A tyrosine on one helix of the target stood out in this site, with side chains from both CDR1 and CDR2 of the starting nanobody resting against it. The target was a protein-tyrosine-phosphatase from Sunxiuqinia elliptica. All structures and binding effects here were computed, not measured.

Target sequence: MTILFICRGGRSCKSIMAKEILQAMDPKLAVTATGLEPLTEVLPLAQQAMEEVKLNLHQDNFTPLAEASQKSYTFLITLSENTREAYRQLSLHYEHKLHLSFSNPEQPKHSFASPIEAYRHLRDDIYSELFYFYQHILTKKAAE

Starting nanobody, numbered sequentially along the chain: EVQLVESGGGLVQAGGSLRLSCVASGIDDNLLFMAWYRQPPGNERDWVATIFLDKIGYADSVKGRFTVSRDNAKNTLYLQMNSLEPEDTATYYCWDPGKKIWGQGTLVTVSS

That tyrosine, Tyr127, met binder Phe33, Phe52 and Lys55. Binder Phe52 and Leu53 lay against target Val53, while binder Asp29 and Asn30 held target Lys54.

## Design 1: CDR2

By the model's reckoning, p.Phe52Met/p.Leu53Asn/p.Lys55Tyr bound far more weakly than the start. The original side chains had covered target Val53, Arg123 and Tyr127. The variant could not be placed reliably, so disruption of that packing was only an inference.

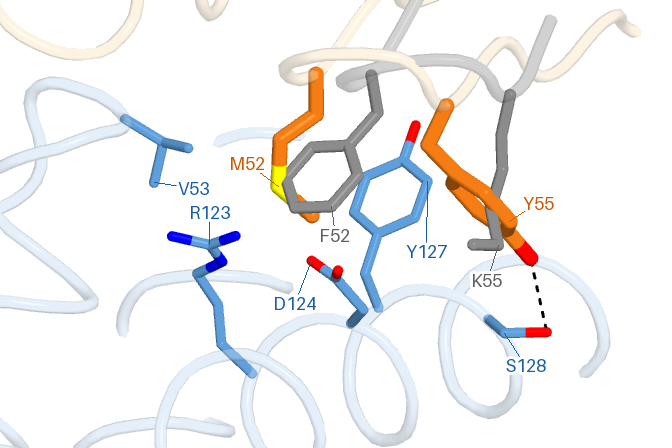
Mutations p.Phe52Met/p.Lys55Tyr near target Val53, Arg123 and Tyr127, with old side chains gray, new ones orange and target residues blue. These views use one predicted model apiece and draw its polar contacts as dashes; the text follows the consensus of the predictions, so the two can differ.

## Design 2: CDR1 and CDR3

The binder received p.Asn30Asp/p.Phe33Trp/p.Pro97Ala, and predicted binding declined steeply. Phe33 had sat among target Ala24, Leu55 and Tyr127, with binder Pro97 also on Ala24. No trustworthy pose emerged to show which mutation did the harm.

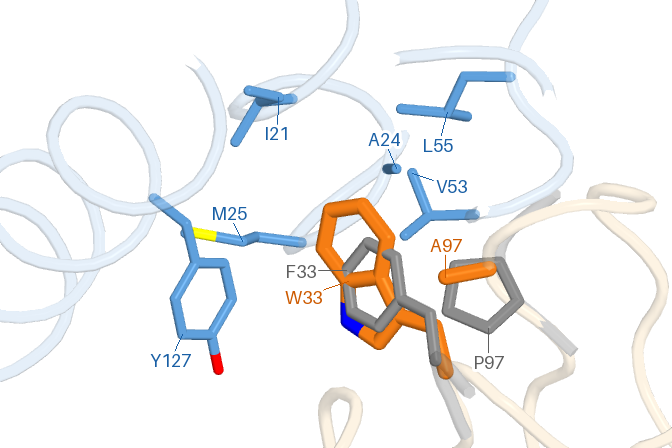
Mutations p.Phe33Trp/p.Pro97Ala beside target Ala24, Leu55 and Tyr127.

## Design 3: CDR1 and CDR3

The set p.Leu32Ile/p.Phe33Gly/p.Pro97Arg amounted to a large downgrade in modelled binding. Glycine removed the ring from a hydrophobic patch, and arginine put a long, charged chain where proline had met target Ala24. Either could have hurt, but the pose was uncertain.

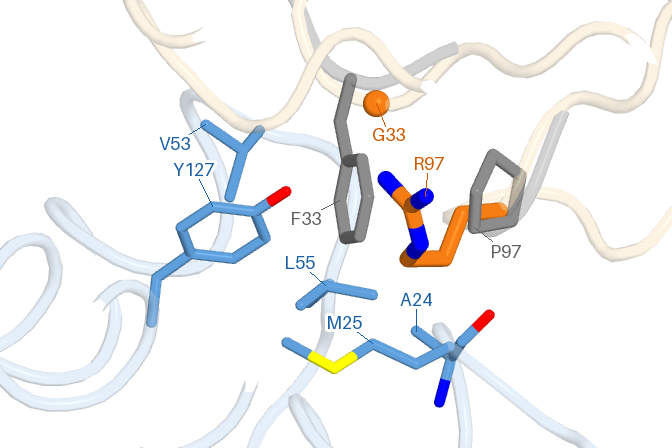
Mutations p.Phe33Gly/p.Pro97Arg laid onto the earlier pose, near target Ala24 and Tyr127.

## Design 4: CDR1 and CDR2

After p.Asp29Thr/p.Asn30His/p.Leu53Met, the binder showed a large loss in predicted affinity. Its new contacts could not be established, although neutral threonine could not have kept Asp29's salt bridge to target Lys54.

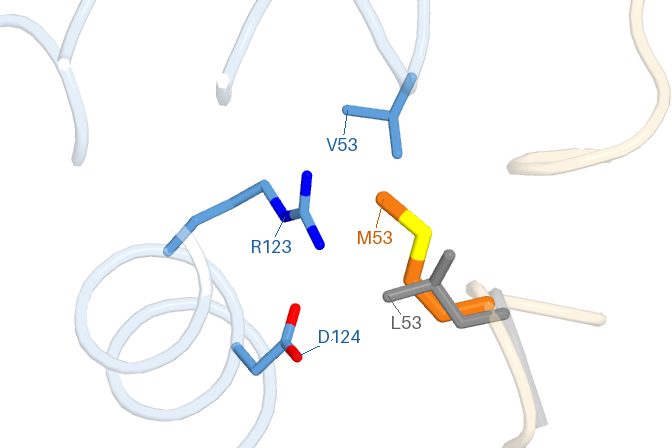
Mutation p.Leu53Met laid onto the earlier pose, near target Val53, Arg123 and Asp124.

## Design 5: CDR2

Variant p.Phe52Tyr/p.Leu53Asp/p.Lys55Met was predicted to be affinity-lowering. A carboxylate would probably suit target Val53 less than leucine had, but no dependable pose confirmed this. The start remained the best design so far.

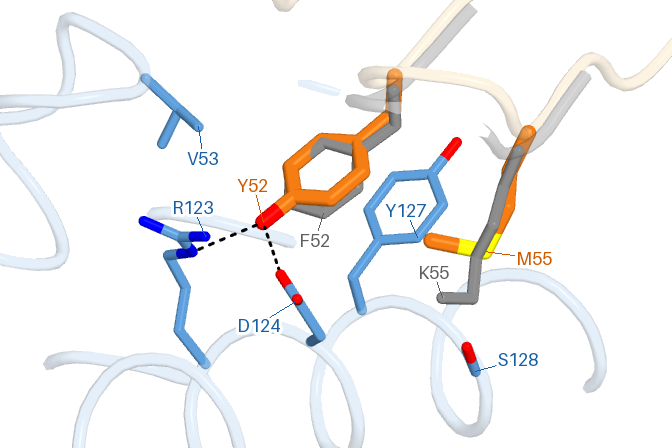
Mutations p.Phe52Tyr/p.Lys55Met beside target Val53, Arg123 and Tyr127.

## Design 6: CDR1 and CDR3

The model judged p.Leu32Pro/p.Phe33Trp/p.Lys99Arg a stronger binder, and it became the best design so far. Trp33 kept phenylalanine's partners and also reached target Ile21 and Met25. Pro32 settled against target Val53 and Lys54, where leucine had only grazed the surface.

This broader packing plausibly outweighed the costs: Arg99 leaned on target Lys54 despite their like charges, binder Asn30 let go of that lysine, and binder Phe52 left target Arg123.

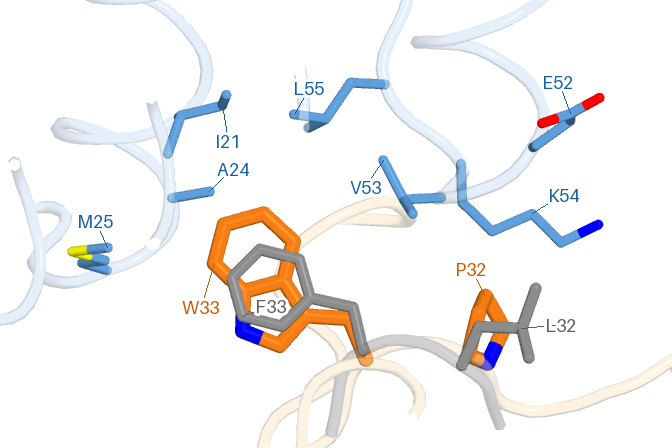
Mutations p.Leu32Pro/p.Phe33Trp among target Ile21, Met25, Val53 and Lys54.

## Design 7: CDR1 and CDR2

With p.Pro32Ile/p.Leu53Pro/p.Gly57Leu added to design 6, computed binding fell sharply. The pose shifted: Ile32 met target Glu52 and Val53, Leu57 met target Ser128, and Pro53 lost leucine's hold on target Val53. Binder Trp33 left target Met25, and binder Lys55 traded target Tyr127 for a salt bridge to Asp125. The new contacts apparently did not repay the old.

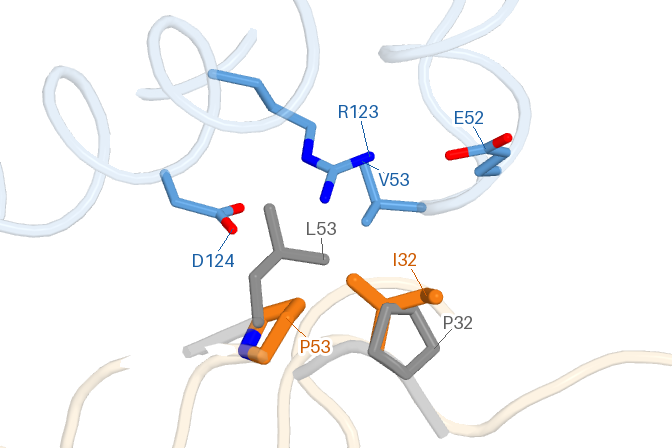
Mutations p.Pro32Ile/p.Leu53Pro near target Glu52, Val53 and Asp124, with the old binder laid onto the new pose.

## Design 8: CDR1 and CDR2

The combination p.Pro32Lys/p.Phe52Val/p.Leu53Thr was a major downgrade to predicted binding. Each replaced residue had touched target Val53. Charged, smaller or more polar substitutes may have dismantled that hydrophobic cluster, though the variant's placement was unresolved.

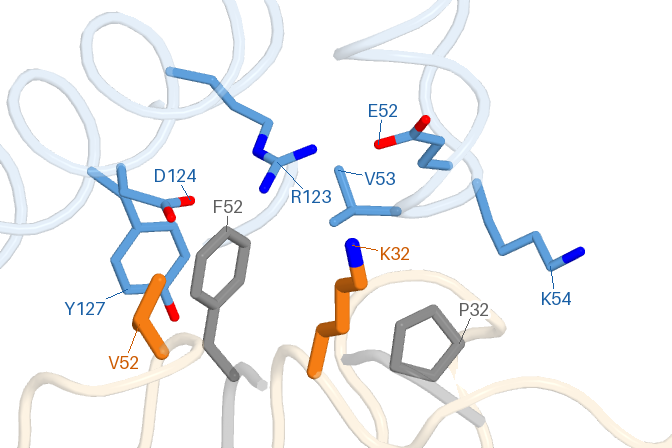
Mutations p.Pro32Lys/p.Phe52Val beside target Val53, Lys54 and Tyr127.

## Design 9: all three loops

After p.Asp28Asn/p.Ile56Leu/p.Pro97Ala, the binder gained predicted affinity over design 6, and all three mutations were carried forward. Positions 28 and 56 had no lasting target contact before or after, and Ala97 rested on target Ala24 as proline had. These contacts did not explain the gain, though a new salt bridge from binder Lys100 to target Glu20 may have contributed.

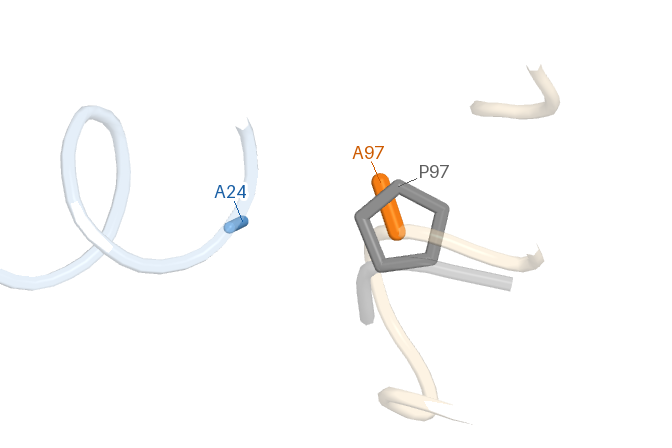
Mutation p.Pro97Ala beside target Ala24.

## Design 10: CDR1 and CDR3

Variant p.Pro32Thr/p.Gly98Leu was computed to be strongly affinity-lowering. Gly98 had skimmed the target from Val53 to Leu55, so leucine may have lacked room, while threonine may have weakened Pro32's packing. The pose was too doubtful to tell.

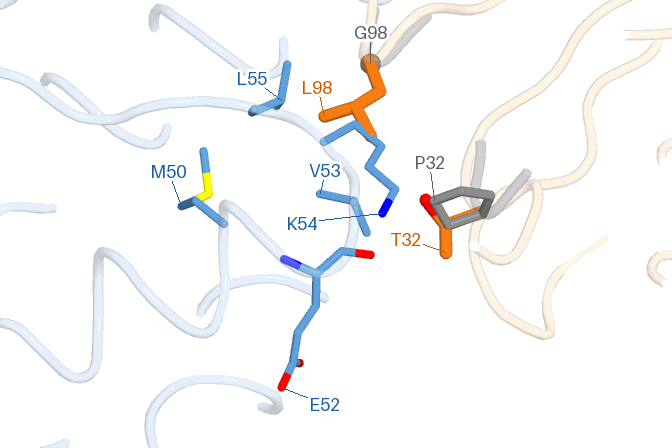
Mutations p.Pro32Thr/p.Gly98Leu laid onto the earlier pose, near target Val53, Lys54 and Leu55.

## Design 11: CDR2

As modelled, p.Phe52Val/p.Gly57Val was a much weaker binder than the best design so far. No clear pose formed, but valine was probably too short to span target Val53 and Tyr127 as Phe52 had. Added bulk near target Phe131 was another possible cost.

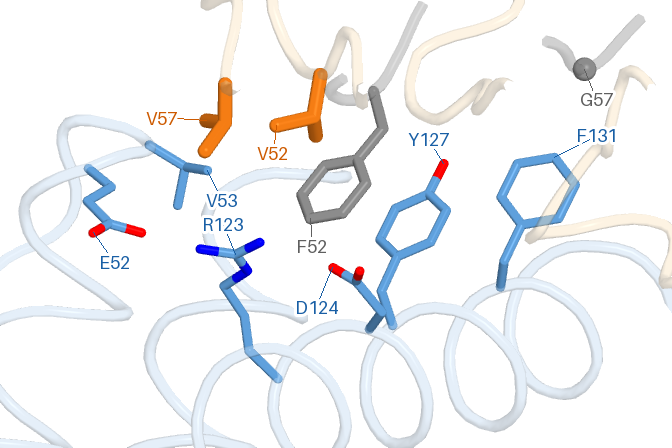
Mutations p.Phe52Val/p.Gly57Val near target Val53, Tyr127 and Phe131.

## Design 12: CDR2 and CDR3

The next change, p.Phe52Asn/p.Leu53Val/p.Gly98Asn, brought a steep decline in expected binding. Asn52 hydrogen-bonded to target Ser128 and the Asp124 backbone, but binder positions 52 and 53 both came off target Val53, and binder Asn98 merely brushed it. Binder Trp33 also lost target Met25. The polar bonds seemed a poor exchange for hydrophobic cover.

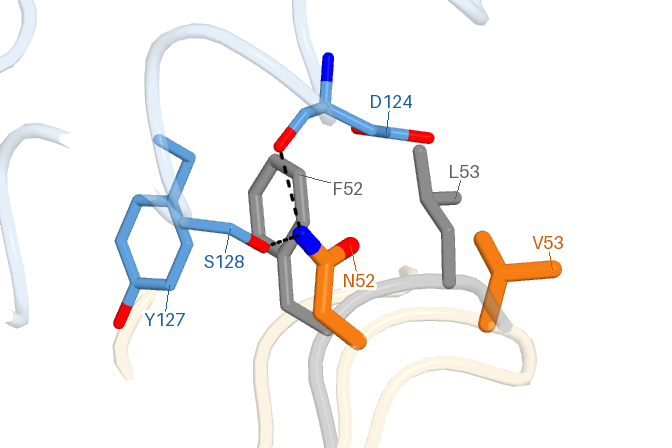
Mutations p.Phe52Asn/p.Leu53Val near target Asp124, Tyr127 and Ser128, with the old binder laid onto the new pose.

## Design 13: CDR1

The pair p.Asp29Ser/p.Pro32Phe counted as a severe downgrade to modelled binding. Ser29 gave up the salt bridge to target Lys54, and Phe32 touched that lysine without retaining proline's contact with target Val53. Either loss could have mattered.

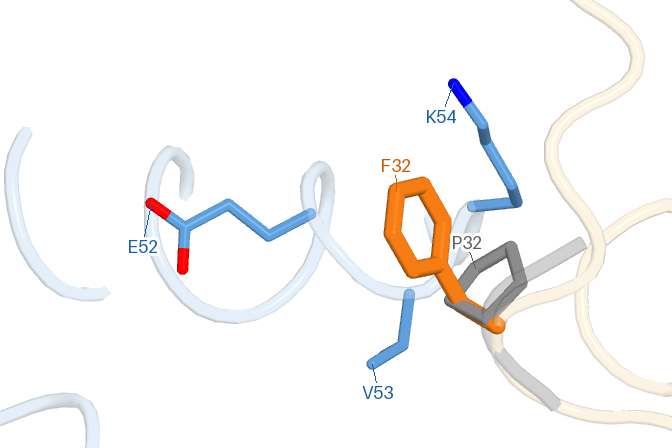
Mutation p.Pro32Phe beside target Glu52, Val53 and Lys54.

## Design 14: CDR2

After p.Phe52Tyr/p.Tyr58Gln, predicted affinity rose above that of design 9, making this the best design so far. Tyr52 kept its ring on target Val53 and Tyr127 and added hydrogen bonds to target Arg123 and Asp124, as a hydroxyl allows. Gln58 made a backbone hydrogen bond with target Gln135, where tyrosine had had no stable contact. Unlike Asn52, Tyr52 gained polar partners without surrendering packing, which suggested that its companions had been the trouble in design 5.

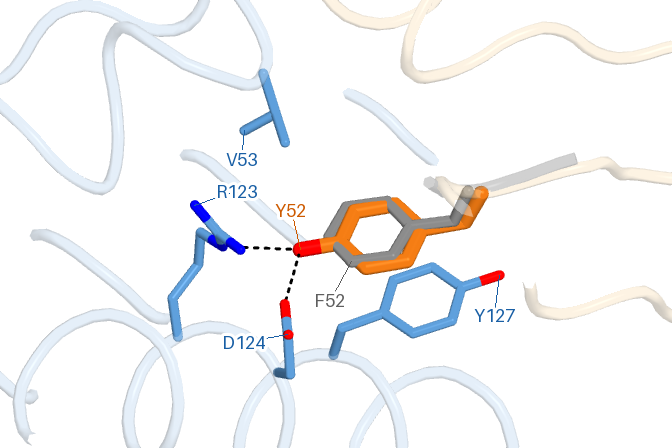
Mutation p.Phe52Tyr among target Val53, Arg123, Asp124 and Tyr127.

## Design 15: CDR2 and CDR3

By the model's estimate, p.Gln58Gly/p.Ala97Pro/p.Gly98Gln bound far more weakly than design 14. Gly58 lost the bond to target Gln135, while Pro97 stayed on target Ala24. Gln98 pressed against target Lys54, perhaps displacing binder Arg99 and Asn30, which had both engaged it in design 14 and no longer did.

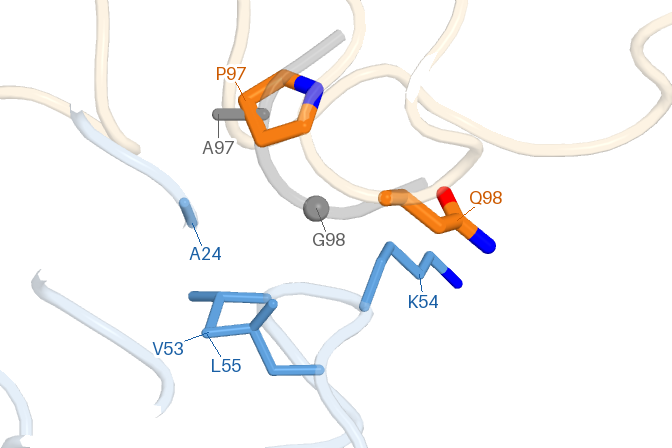
Mutations p.Ala97Pro/p.Gly98Gln near target Ala24 and Lys54.

## Design 16: CDR1 and CDR2

The binder received p.Asn30Asp/p.Gln58Tyr, and predicted binding was about unchanged. Asp30 turned a hydrogen bond to target Lys54 into a salt bridge, and Tyr58 kept the backbone bond with target Gln135, which evidently did not require glutamine. Neither mutation was carried forward.

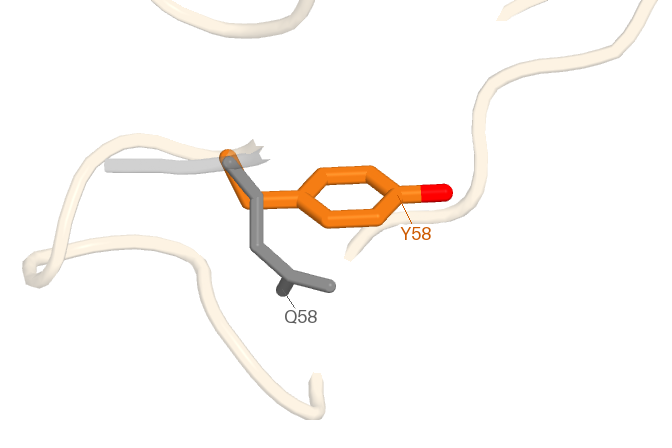
Mutation p.Gln58Tyr, with no target residue close enough to be drawn.

## Design 17: CDR1 and CDR2

The set p.Asp29Phe/p.Thr50Ser/p.Gly57Ser was a downgrade to computed binding. Ser57 gained packing against target Phe131, but Ser50 lost a faint touch on target Tyr127, which binder Lys55 also left. Phe29 could not replace the salt bridge to target Lys54, and binder Asn30 lost its hydrogen bond there, again hinting at that lysine's importance.

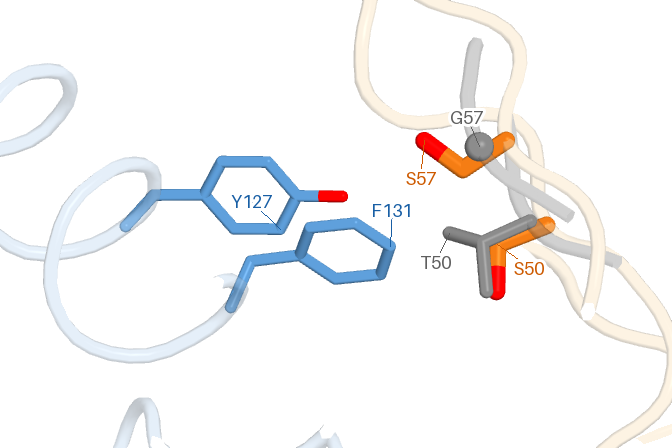
Mutations p.Thr50Ser/p.Gly57Ser near target Tyr127 and Phe131.

## Design 18: CDR1 and CDR2

Variant p.Asn30Gln/p.Tyr52Gln was predicted to lower affinity greatly. Glutamine could offer hydrogen bonds but no ring for target Val53 and Tyr127, a plausible cause that the unreliable pose left unconfirmed.

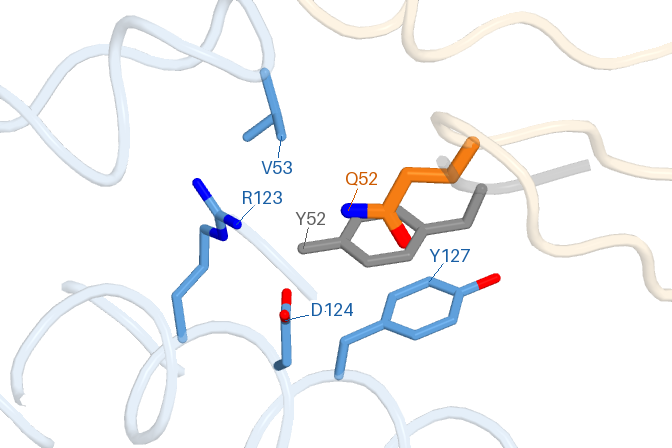
Mutation p.Tyr52Gln beside target Val53, Arg123, Asp124 and Tyr127.

## What the predictions favored

Design 14 was the best overall, with a confidently modelled interface and far better predicted binding than the start. It carried p.Asp28Asn/p.Leu32Pro/p.Phe33Trp/p.Phe52Tyr/p.Ile56Leu/p.Tyr58Gln/p.Pro97Ala/p.Lys99Arg.

Final sequence: EVQLVESGGGLVQAGGSLRLSCVASGINDNLPWMAWYRQPPGNERDWVATIYLDKLGQADSVKGRFTVSRDNAKNTLYLQMNSLEPEDTATYYCWDAGRKIWGQGTLVTVSS

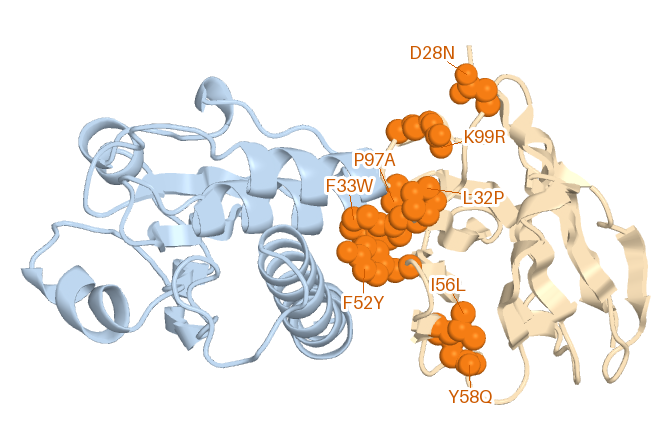
The whole final complex, with the target pale blue, the binder pale orange and side chains that differ from the start as orange spheres.

No mutation was tried alone, so each preference was an inference. The predictions favored two aromatic binder residues against target Tyr127: Trp33, large enough to reach target Ile21 and Met25, and Tyr52, able to bond with target Arg123 and Asp124. They also favored nonpolar Pro32 and Leu53 over target Val53, and acidic Asp29 facing target Lys54, supported by asparagine or aspartate at position 30. Binder Trp47, on target Phe131, and Trp95, on target Pro27, were never varied.

The changes to avoid were those that recurred in weaker predicted binders: removing the ring at binder position 52, dropping the acid at 29, replacing Pro32 or Leu53, and enlarging Gly57 or Gly98. New polar contacts were favored only where the hydrophobic packing survived.